The target is the bacterial sulfurtransferase-like selenium metabolism protein YedF: MPMPDSETVLLIPRYGMGNAEPDLQLKVMSTYLKLLDENNLLPAIICFYTEGVKLTVEGSPVLDVLQSLEAKGVRIIVCVNCLTYYDLSDKFRVGIECGLTDIIEAQWHASKVLSL

The starting binder is a nanobody, numbered sequentially along its chain: QVQLQESGGGLVQAGGSLRLSCAASGNISDSDRMGWYRQAPGKEREFVASIIIFDYTKYADSVKGRFTISRDNAKNTVYLQMNSLKPEDTAVYYCAVERLVLFGEPAYETYWGQGTQVTVSS

In silico complex, binder last:
């Protein structure tokens, strides 16, 4: 019954939320995603690019919550050029590989874009 | 909208090589996934290889190290270089273009070619 909010797109450009010490940024990102999942606050799309792609690969502390969100219908898209830049292509574990064109289309067609 | 034409199939002895080509026409983006699937008689169609852009590649385990996918974006053409062919590689090989659907279902819109036969004799 819960449906993703077709109006909302989240952008995650870094390994953490906000701009602070790395461990605080990661702790806040982890908590943020867990609260979205627990409360069924489901964006239509979550876009990962640049450093943010590190959250979608083996070893990320948020893989299980991202997989839970994906199972609930959230479309998770991840920039392939960014994965390649960091040599993470073989470690990719959650979401759908995409081009920057797809991220642009998500941004331009959303009613609400939240950059974390 | 997207039309795909495969070529390069044929009969080859085990251990040999073939190069498949797929020319795509119509509206193609470099972020569209281009790839190859195959279907042997009596079996379901299975994934072989895919490429996004020009260097993000994936391969089925059964072909890793033997097959190489590549893409010429100027010609909208994808290639599958098949080396060290085995009888179990015998199948109709289909070119595919998969376009991500951002909003709604299904997640991909897929366009298929008509297929090209590859037969590997022992």
């Amino acid at each position: 019954m819960p449906m993703p909010d077709s109006e909302t797109v989240l952008l995650i450009p870094r390994y953490g939320m906000g701009n602070a010490e790395p461990d605080l940024q990661l702790k806040v990102m982890s908590t943020y995603l867990k609260l979205l999942d627990e409360n069924n606050l489901l964006p239509a799309i979550i876009c990962f690019y640049t450093e943010g792609v590190k959250l979608t690969v083996e070893g990320s502390p948020v893989l299980d919550v991202l997989q839970s969100l994906e199972a609930k219908g959230v479309r998770i898209i991840v920039c392939v050029n960014c994965l390649t830049y960091y040599d993470l292509s073989d470690k990719f574990r959650v979401g759908i590989e995409c081009g920057l064109t797809d991220i642009i289309e998500a941004q331009w067609h959303a009613s609400k874009v939240l950059s974390l | 909208q997207v039309q795909l034409q495969e070529s390069g199939g044929g009969l080859v002895q085990a251990g040999g090589s073939l190069r498949l080509s797929c020319a795509a026409s119509g509206n193609i983006s470099d972020s569209d996934r281009m790839g190859w699937y195959r279907q042997a008689p009596g079996k379901e169609r299975e994934f072989v290889a895919s490429i996004i852009i020009f260097d993000y590649t994936k391969y089925a385990d059964s072909v890793k190290g033997r097959f190489t996918i590549s893409r010429d974006n100027a010609k909208n053409t994808v290639y599958l270089q098949m080396n060290s062919l085995k009888p179990e590689d015998t199948a109709v090989y289909y070119c595919a273009v998969e376009r991500l659907v951002l909003f709604g279902e299904p997640a991909y819109e897929t366009y298929w070619g008509q297929g090209t036969q590859v037969t590997v004799s022992s």

All structures and binding changes here are computed predictions, not measurements.

Binder Y56 in CDR2 lies against target V80, S89 and E97, hydrogen bonding to E97. Binder L102 in CDR3 touches target I45, I77, D102, E105 and A106, and makes a backbone hydrogen bond to R75. Would Y56I with L102M make predicted binding worse or better? Worse, with no reliable pose. Isoleucine lacks tyrosine's hydroxyl and methionine is more flexible than leucine, so either mutation could be responsible.

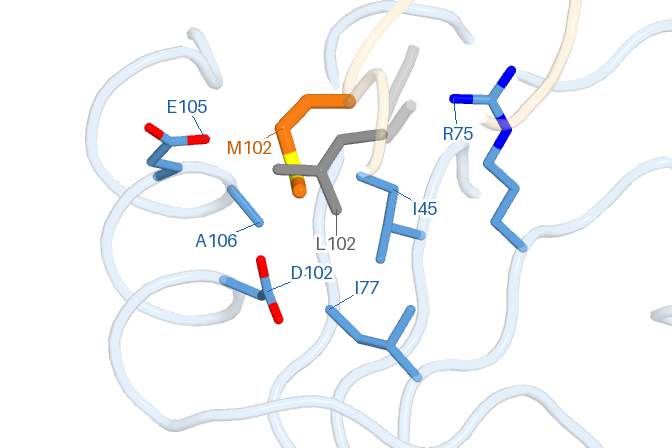
L102M is shown with target I45, R75 and I77, with the old side chain gray, the new one orange and target residues blue. These views use one predicted model apiece and draw its polar contacts as dashes; only those that persist from model to model count as bonds in the text.

Binder S29 in CDR1 grazes target T101, while in CDR3, L100 rests on target I96 and D102, and binder E105 forms a salt bridge with target R75. Following S29N, L100N and E105W, how does the design compare with its parent, the best design so far? It is predicted to bind worse, and its placement is uncertain. Polar asparagine may suit I96 poorly, though the mutations cannot be separated.

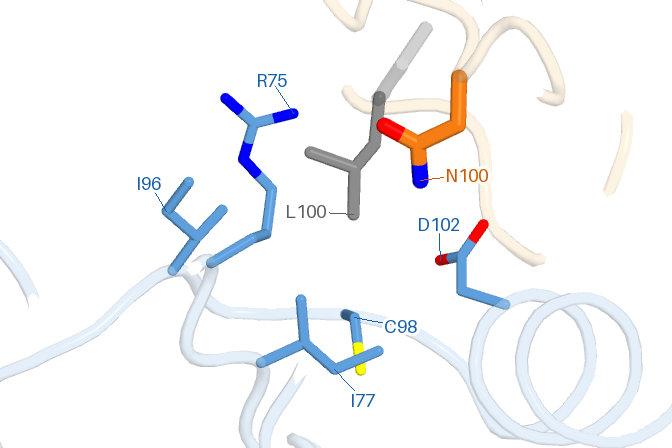
L100N, laid onto the parent's pose, appears with target I77, I96 and D102.

Binder V101 in CDR3 hydrogen bonds to target R75 through the backbone. True or false: V101I would cost predicted binding? False; binding improves, and the mutation is kept. The backbone bond persists, while binder Y56 gains target L83 and binder I52 loses target E97. The larger side chain may subtly reposition the loop, but its own contacts do not explain the gain.

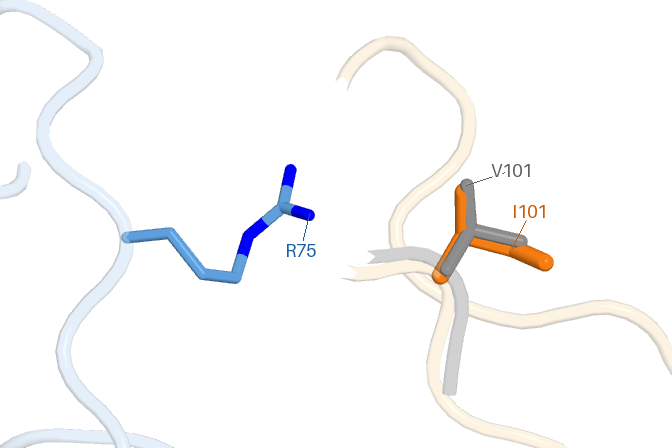
V101I is shown with target R75.

Binder K58 in CDR2 forms a salt bridge with target E97. Would K58R weaken or strengthen the modelled interaction? It weakens it, leaving no dependable pose. Arginine keeps the positive charge and could in principle pair with E97, so the reason is unclear.

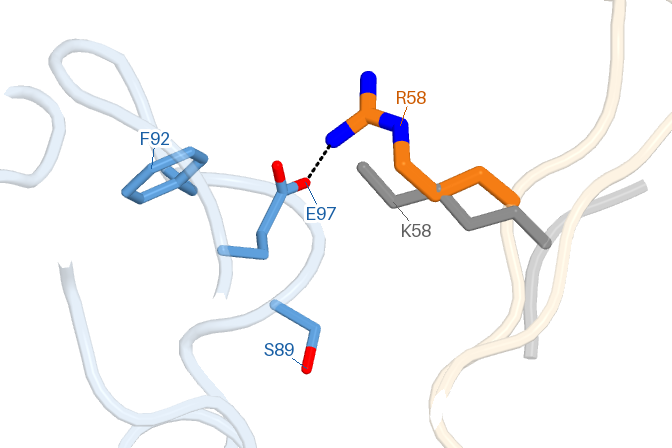
K58R is shown with target S89, F92 and E97.

Binder Y108 in CDR3 leans on target I96. After Y108R, how does the design compare with the parent? It is expected to bind better and becomes the new parent. R108 still lies against I96. Binder I52 regains target E97, A107 meets target R75, and F103 gains target H109 while losing A44. Arginine's long side chain may preserve the packing while letting the loop settle differently.

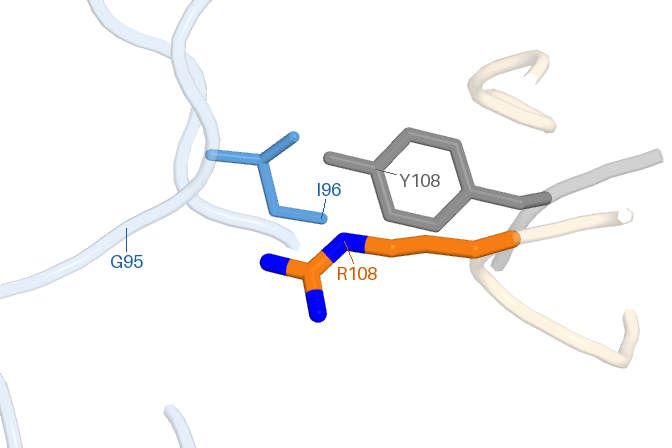
Y108R is shown with target G95 and I96.

Binder I53 in CDR2 brushes target V80 and N81, L100 sits against target I77, I96 and D102, and A107 in CDR3 touches target R75. True or false: I53L, L100I and A107G together would reduce predicted binding? True, and sharply, with no convincing pose. Different branching at 100 could spoil the fit, or glycine could loosen the loop.

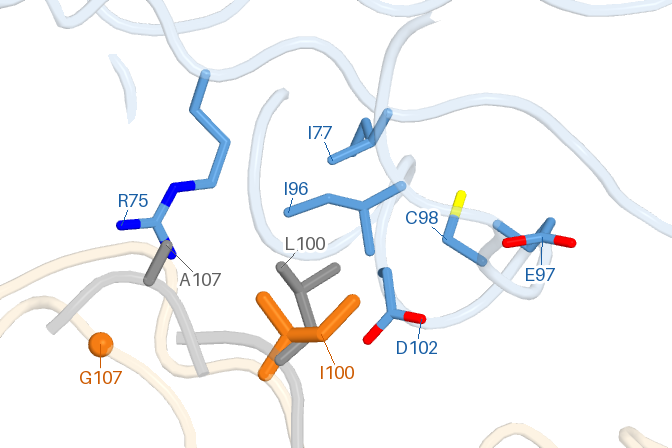
L100I and A107G are shown with target R75, I77, I96 and D102.

Binder L100 covers target I77, I96 and D102, and F103 in CDR3 contacts target E7, I45 and H109. Would L100S with F103Y make predicted binding worse or better? Much worse, and the binder cannot be placed with confidence. Serine probably leaves the two isoleucines poorly covered, although tyrosine's added hydroxyl may also matter.

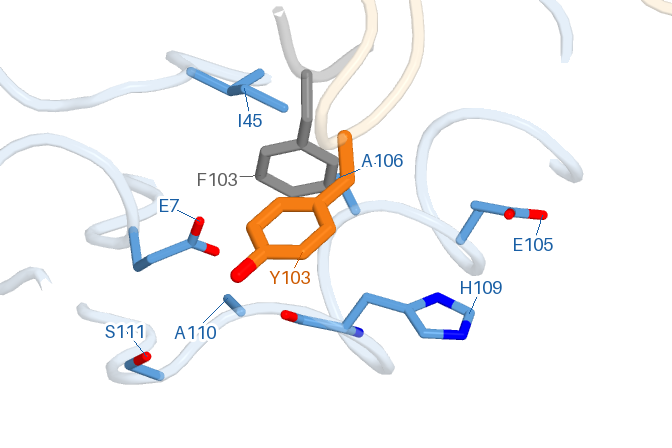
F103Y, laid onto the parent's pose, appears with target E7, I45 and H109.

Binder S29 has no consistent target contact, I53 skims target V80 and N81, and L102 nestles against target I45, I77 and E105 while bonding to R75 through the backbone. Following S29Y, I53Q and L102W, how does the design compare with the parent? It is predicted to bind far worse, without a trustworthy pose. Tryptophan may be too large for leucine's site, but it is not tested alone.

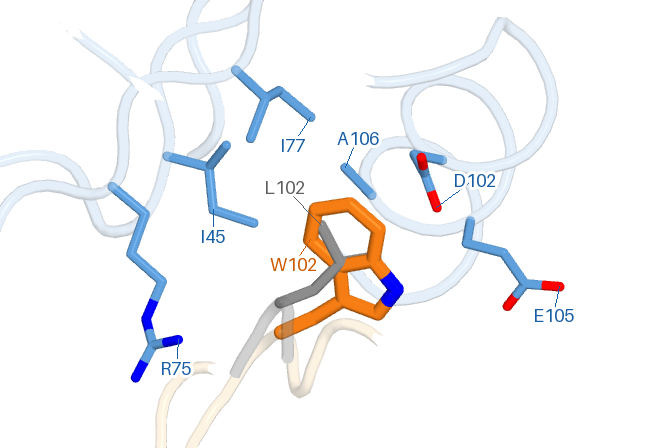
L102W is shown with target I45, R75, I77 and E105.

The parent retains binder L102, with its packing on target I45, I77 and E105 and its backbone bond to R75. True or false: L102Y alone would cost predicted binding? True; the loss is large and no clear pose emerges. Together with the methionine and tryptophan designs, this suggests a site that favors leucine's compact, branched shape.

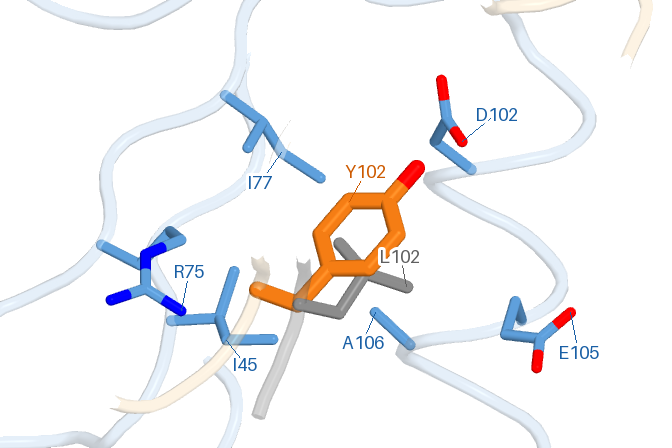
L102Y, laid onto the parent's pose, appears with target I45, I77 and E105.

Binder R108 rests on target I96. Would R108K make the computed binding worse or better? Far worse, with the pose left unresolved. Positive charge alone is apparently insufficient. Arginine and the original tyrosine both have a flat group that lysine lacks, which may help against I96.

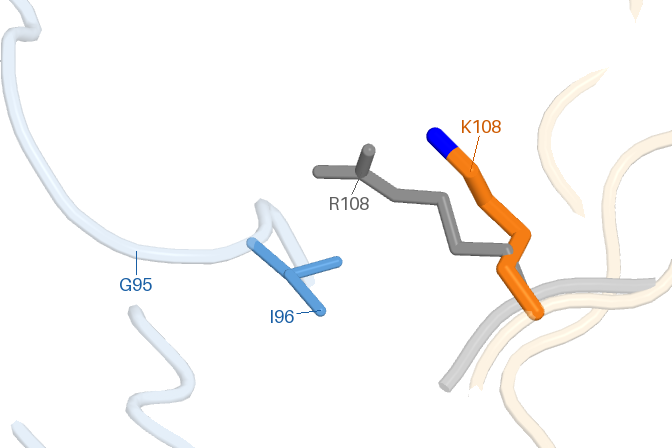
R108K, laid onto the parent's pose, appears with target G95 and I96.

Binder R33 in CDR1 forms a salt bridge with target E97, I53 lightly touches target V80 and N81, and I101 makes a backbone bond to target R75. After R33I, I53V and I101L, how does the design compare with the parent? Predicted binding falls steeply, and no pose is reliable. Removing a charged partner of E97 is a plausible cause, though the other mutations may contribute.

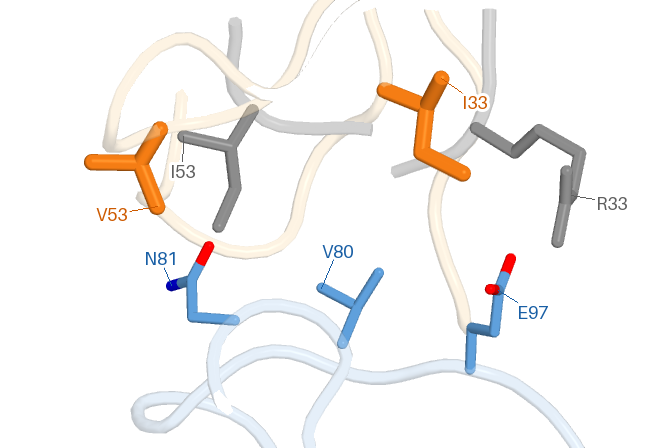
I53V and R33I are shown with target V80, N81 and E97.

Binder K58 pairs with target E97, and G104 in CDR3 hydrogen bonds to target R75 through the backbone. True or false: K58R with G104R would cost predicted binding? True, by a wide margin, and the placement is doubtful. Arginine at 104 could restrict the backbone or repel R75, but K58R also scores as a predicted loss by itself on an earlier parent.

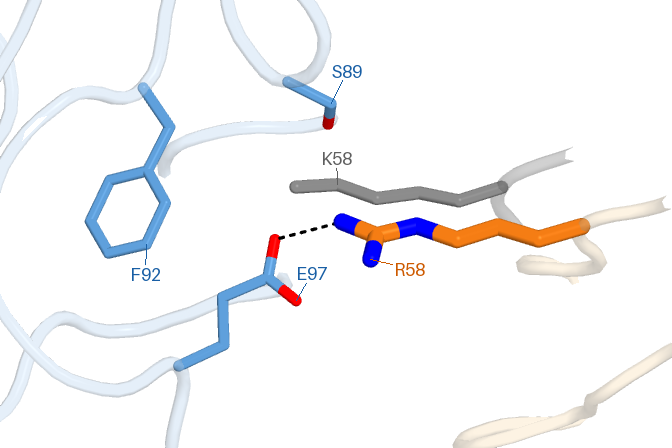
K58R is shown with target S89, F92 and E97.

Binder S31 in CDR1 hydrogen bonds to target D102, and F103 lies against target E7, I45 and H109. Would S31T with F103Y hurt or help predicted binding? It hurts greatly, leaving no credible pose. Both designs containing F103Y fare badly, hinting that its hydroxyl is unwelcome, but threonine's extra methyl could also disturb the bond to D102.

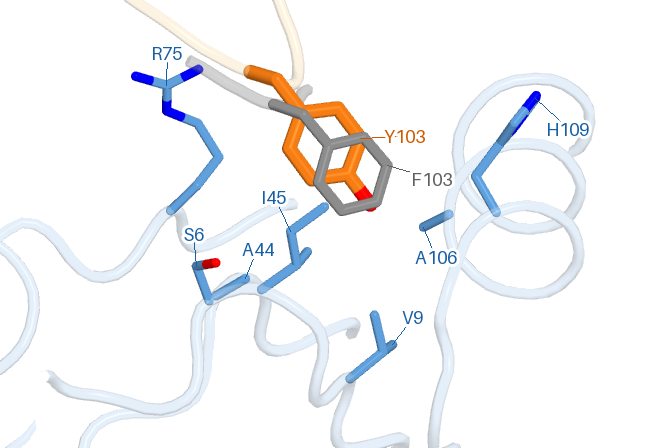
F103Y is shown with target A44, I45 and H109.

In CDR3, binder E105 forms a salt bridge with target R75, and A107 packs against the same arginine. Following E105P and A107P, how does the design compare with the parent? It is predicted to bind better, and both mutations carry forward. P107 keeps the packing, while P105 only grazes R75, so the salt bridge appears dispensable. Proline limits backbone motion and may hold the loop in its binding shape, though neither mutation can be credited alone.

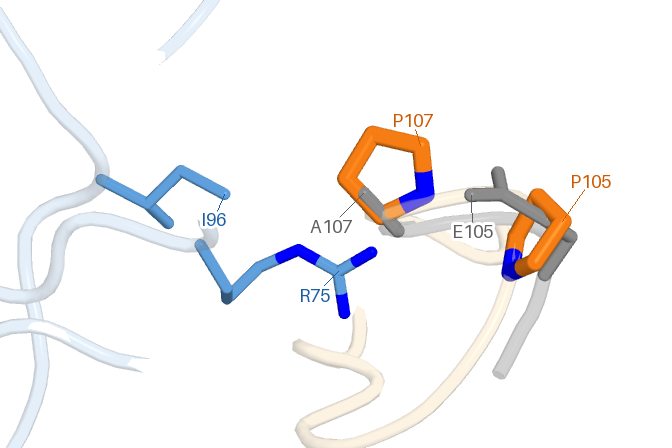
A107P and E105P are shown with target R75 and I96.

Binder I53 makes only glancing contact with target V80 and N81. True or false: I53L would cost predicted binding? False; binding is about the same, and the parent stays. L53 settles against V80 without an evident benefit. This suggests that the earlier loss with I53L, L100I and A107G comes mainly from the CDR3 mutations.

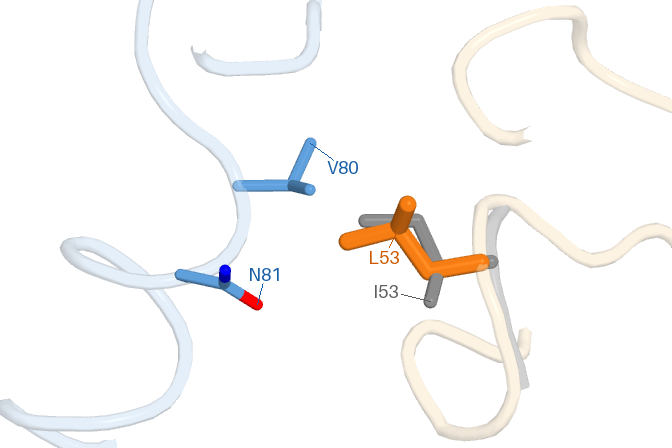
I53L is shown with target V80 and N81.

Binder I101 and G104 both make backbone bonds to target R75, and F103 touches target E7, A44, I45 and H109. Would I101T, F103M and G104P make predicted binding worse or better? Much worse, with no well-defined pose. Proline has no backbone NH and bends far less freely than glycine, which may disrupt the hold on R75. Losing the aromatic ring at 103 or nonpolar bulk at 101 could also count.

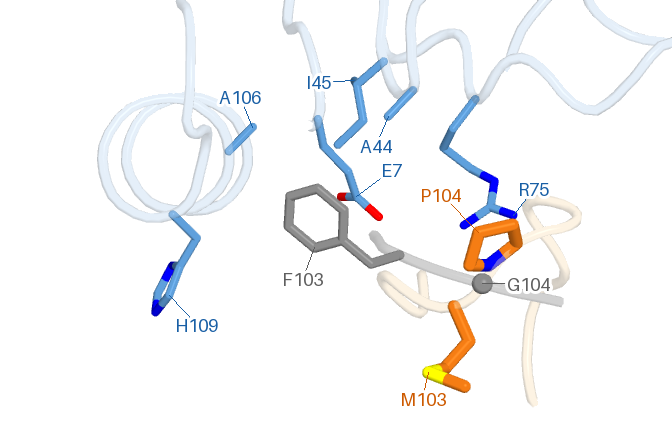
F103M and G104P, laid onto the parent's pose, appear with target I45, R75 and H109.

Binder S29 in CDR1 and F54 in CDR2 have no lasting target contacts, while K58 pairs with target E97. After S29R, F54D and K58R, how does the design compare with the parent? It is expected to bind better, and all three mutations are kept. R29 forms salt bridges with target D102 and E105. R58 keeps the E97 bridge and hydrogen bonds to the backbone of target S89, while D54 makes no steady contact. Given K58R's earlier results, R29's new charge pairs are a plausible source of the gain, but no design isolates them.

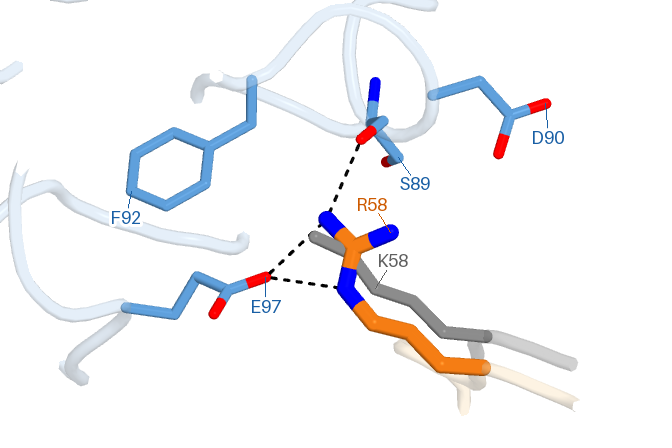
K58R is shown with target S89, D90, F92 and E97.

Binder L100 contacts target R75, I77, I96 and D102, and F103 contacts target E7, A44, I45 and H109. True or false: L100W with F103R would cost predicted binding? True, heavily. W100 gains target C98 and a hydrogen bond to D102 but leaves R75. R103 retains H109 and bonds to the backbones of target S6 and H109, but gives up E7, A44 and I45. Binder L102 loses its bond to target R75, P107 loses R75 too, and R108 loses target I96. The larger side chains probably displace CDR3, outweighing their new bonds.

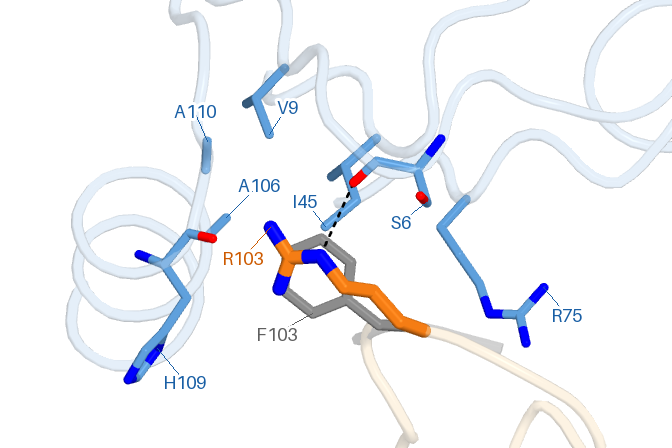
F103R is shown with target S6, I45 and H109.

The best design overall carries S29R, F54D, K58R, V101I, E105P, A107P and Y108R. It is predicted to bind far better than the starting nanobody, with a moderately confident interface: QVQLQESGGGLVQAGGSLRLSCAASGNIRDSDRMGWYRQAPGKEREFVASIIIDDYTRYADSVKGRFTISRDNAKNTVYLQMNSLKPEDTAVYYCAVERLILFGPPPRETYWGQGTQVTVSS

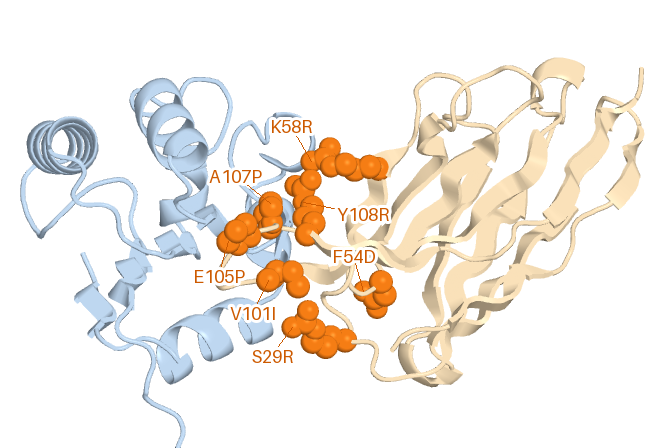
The whole final complex shows the target in pale blue, the binder in pale orange and the mutated side chains as orange spheres.

The predictions favor a CDR3 that holds target R75 through backbone bonds from binder I101, L102 and G104, with prolines at 105 and 107. They favor leucines at 100 and 102 and phenylalanine at 103 over the nonpolar surface around target I45, I77 and I96, with arginine at 108 against I96.

Around that core, the modelled interface pairs target E97 with binder R33, Y56 and R58, covers target V80 with binder I52 and Y56, and meets target D102 with binder S31 and R29, which also reaches target E105. The predictions argue against aromatic bulk at binder 102 and lysine at 108. Less certainly, since those mutations come in combinations, they disfavor replacing L100, F103 or G104, or removing the charge at 33.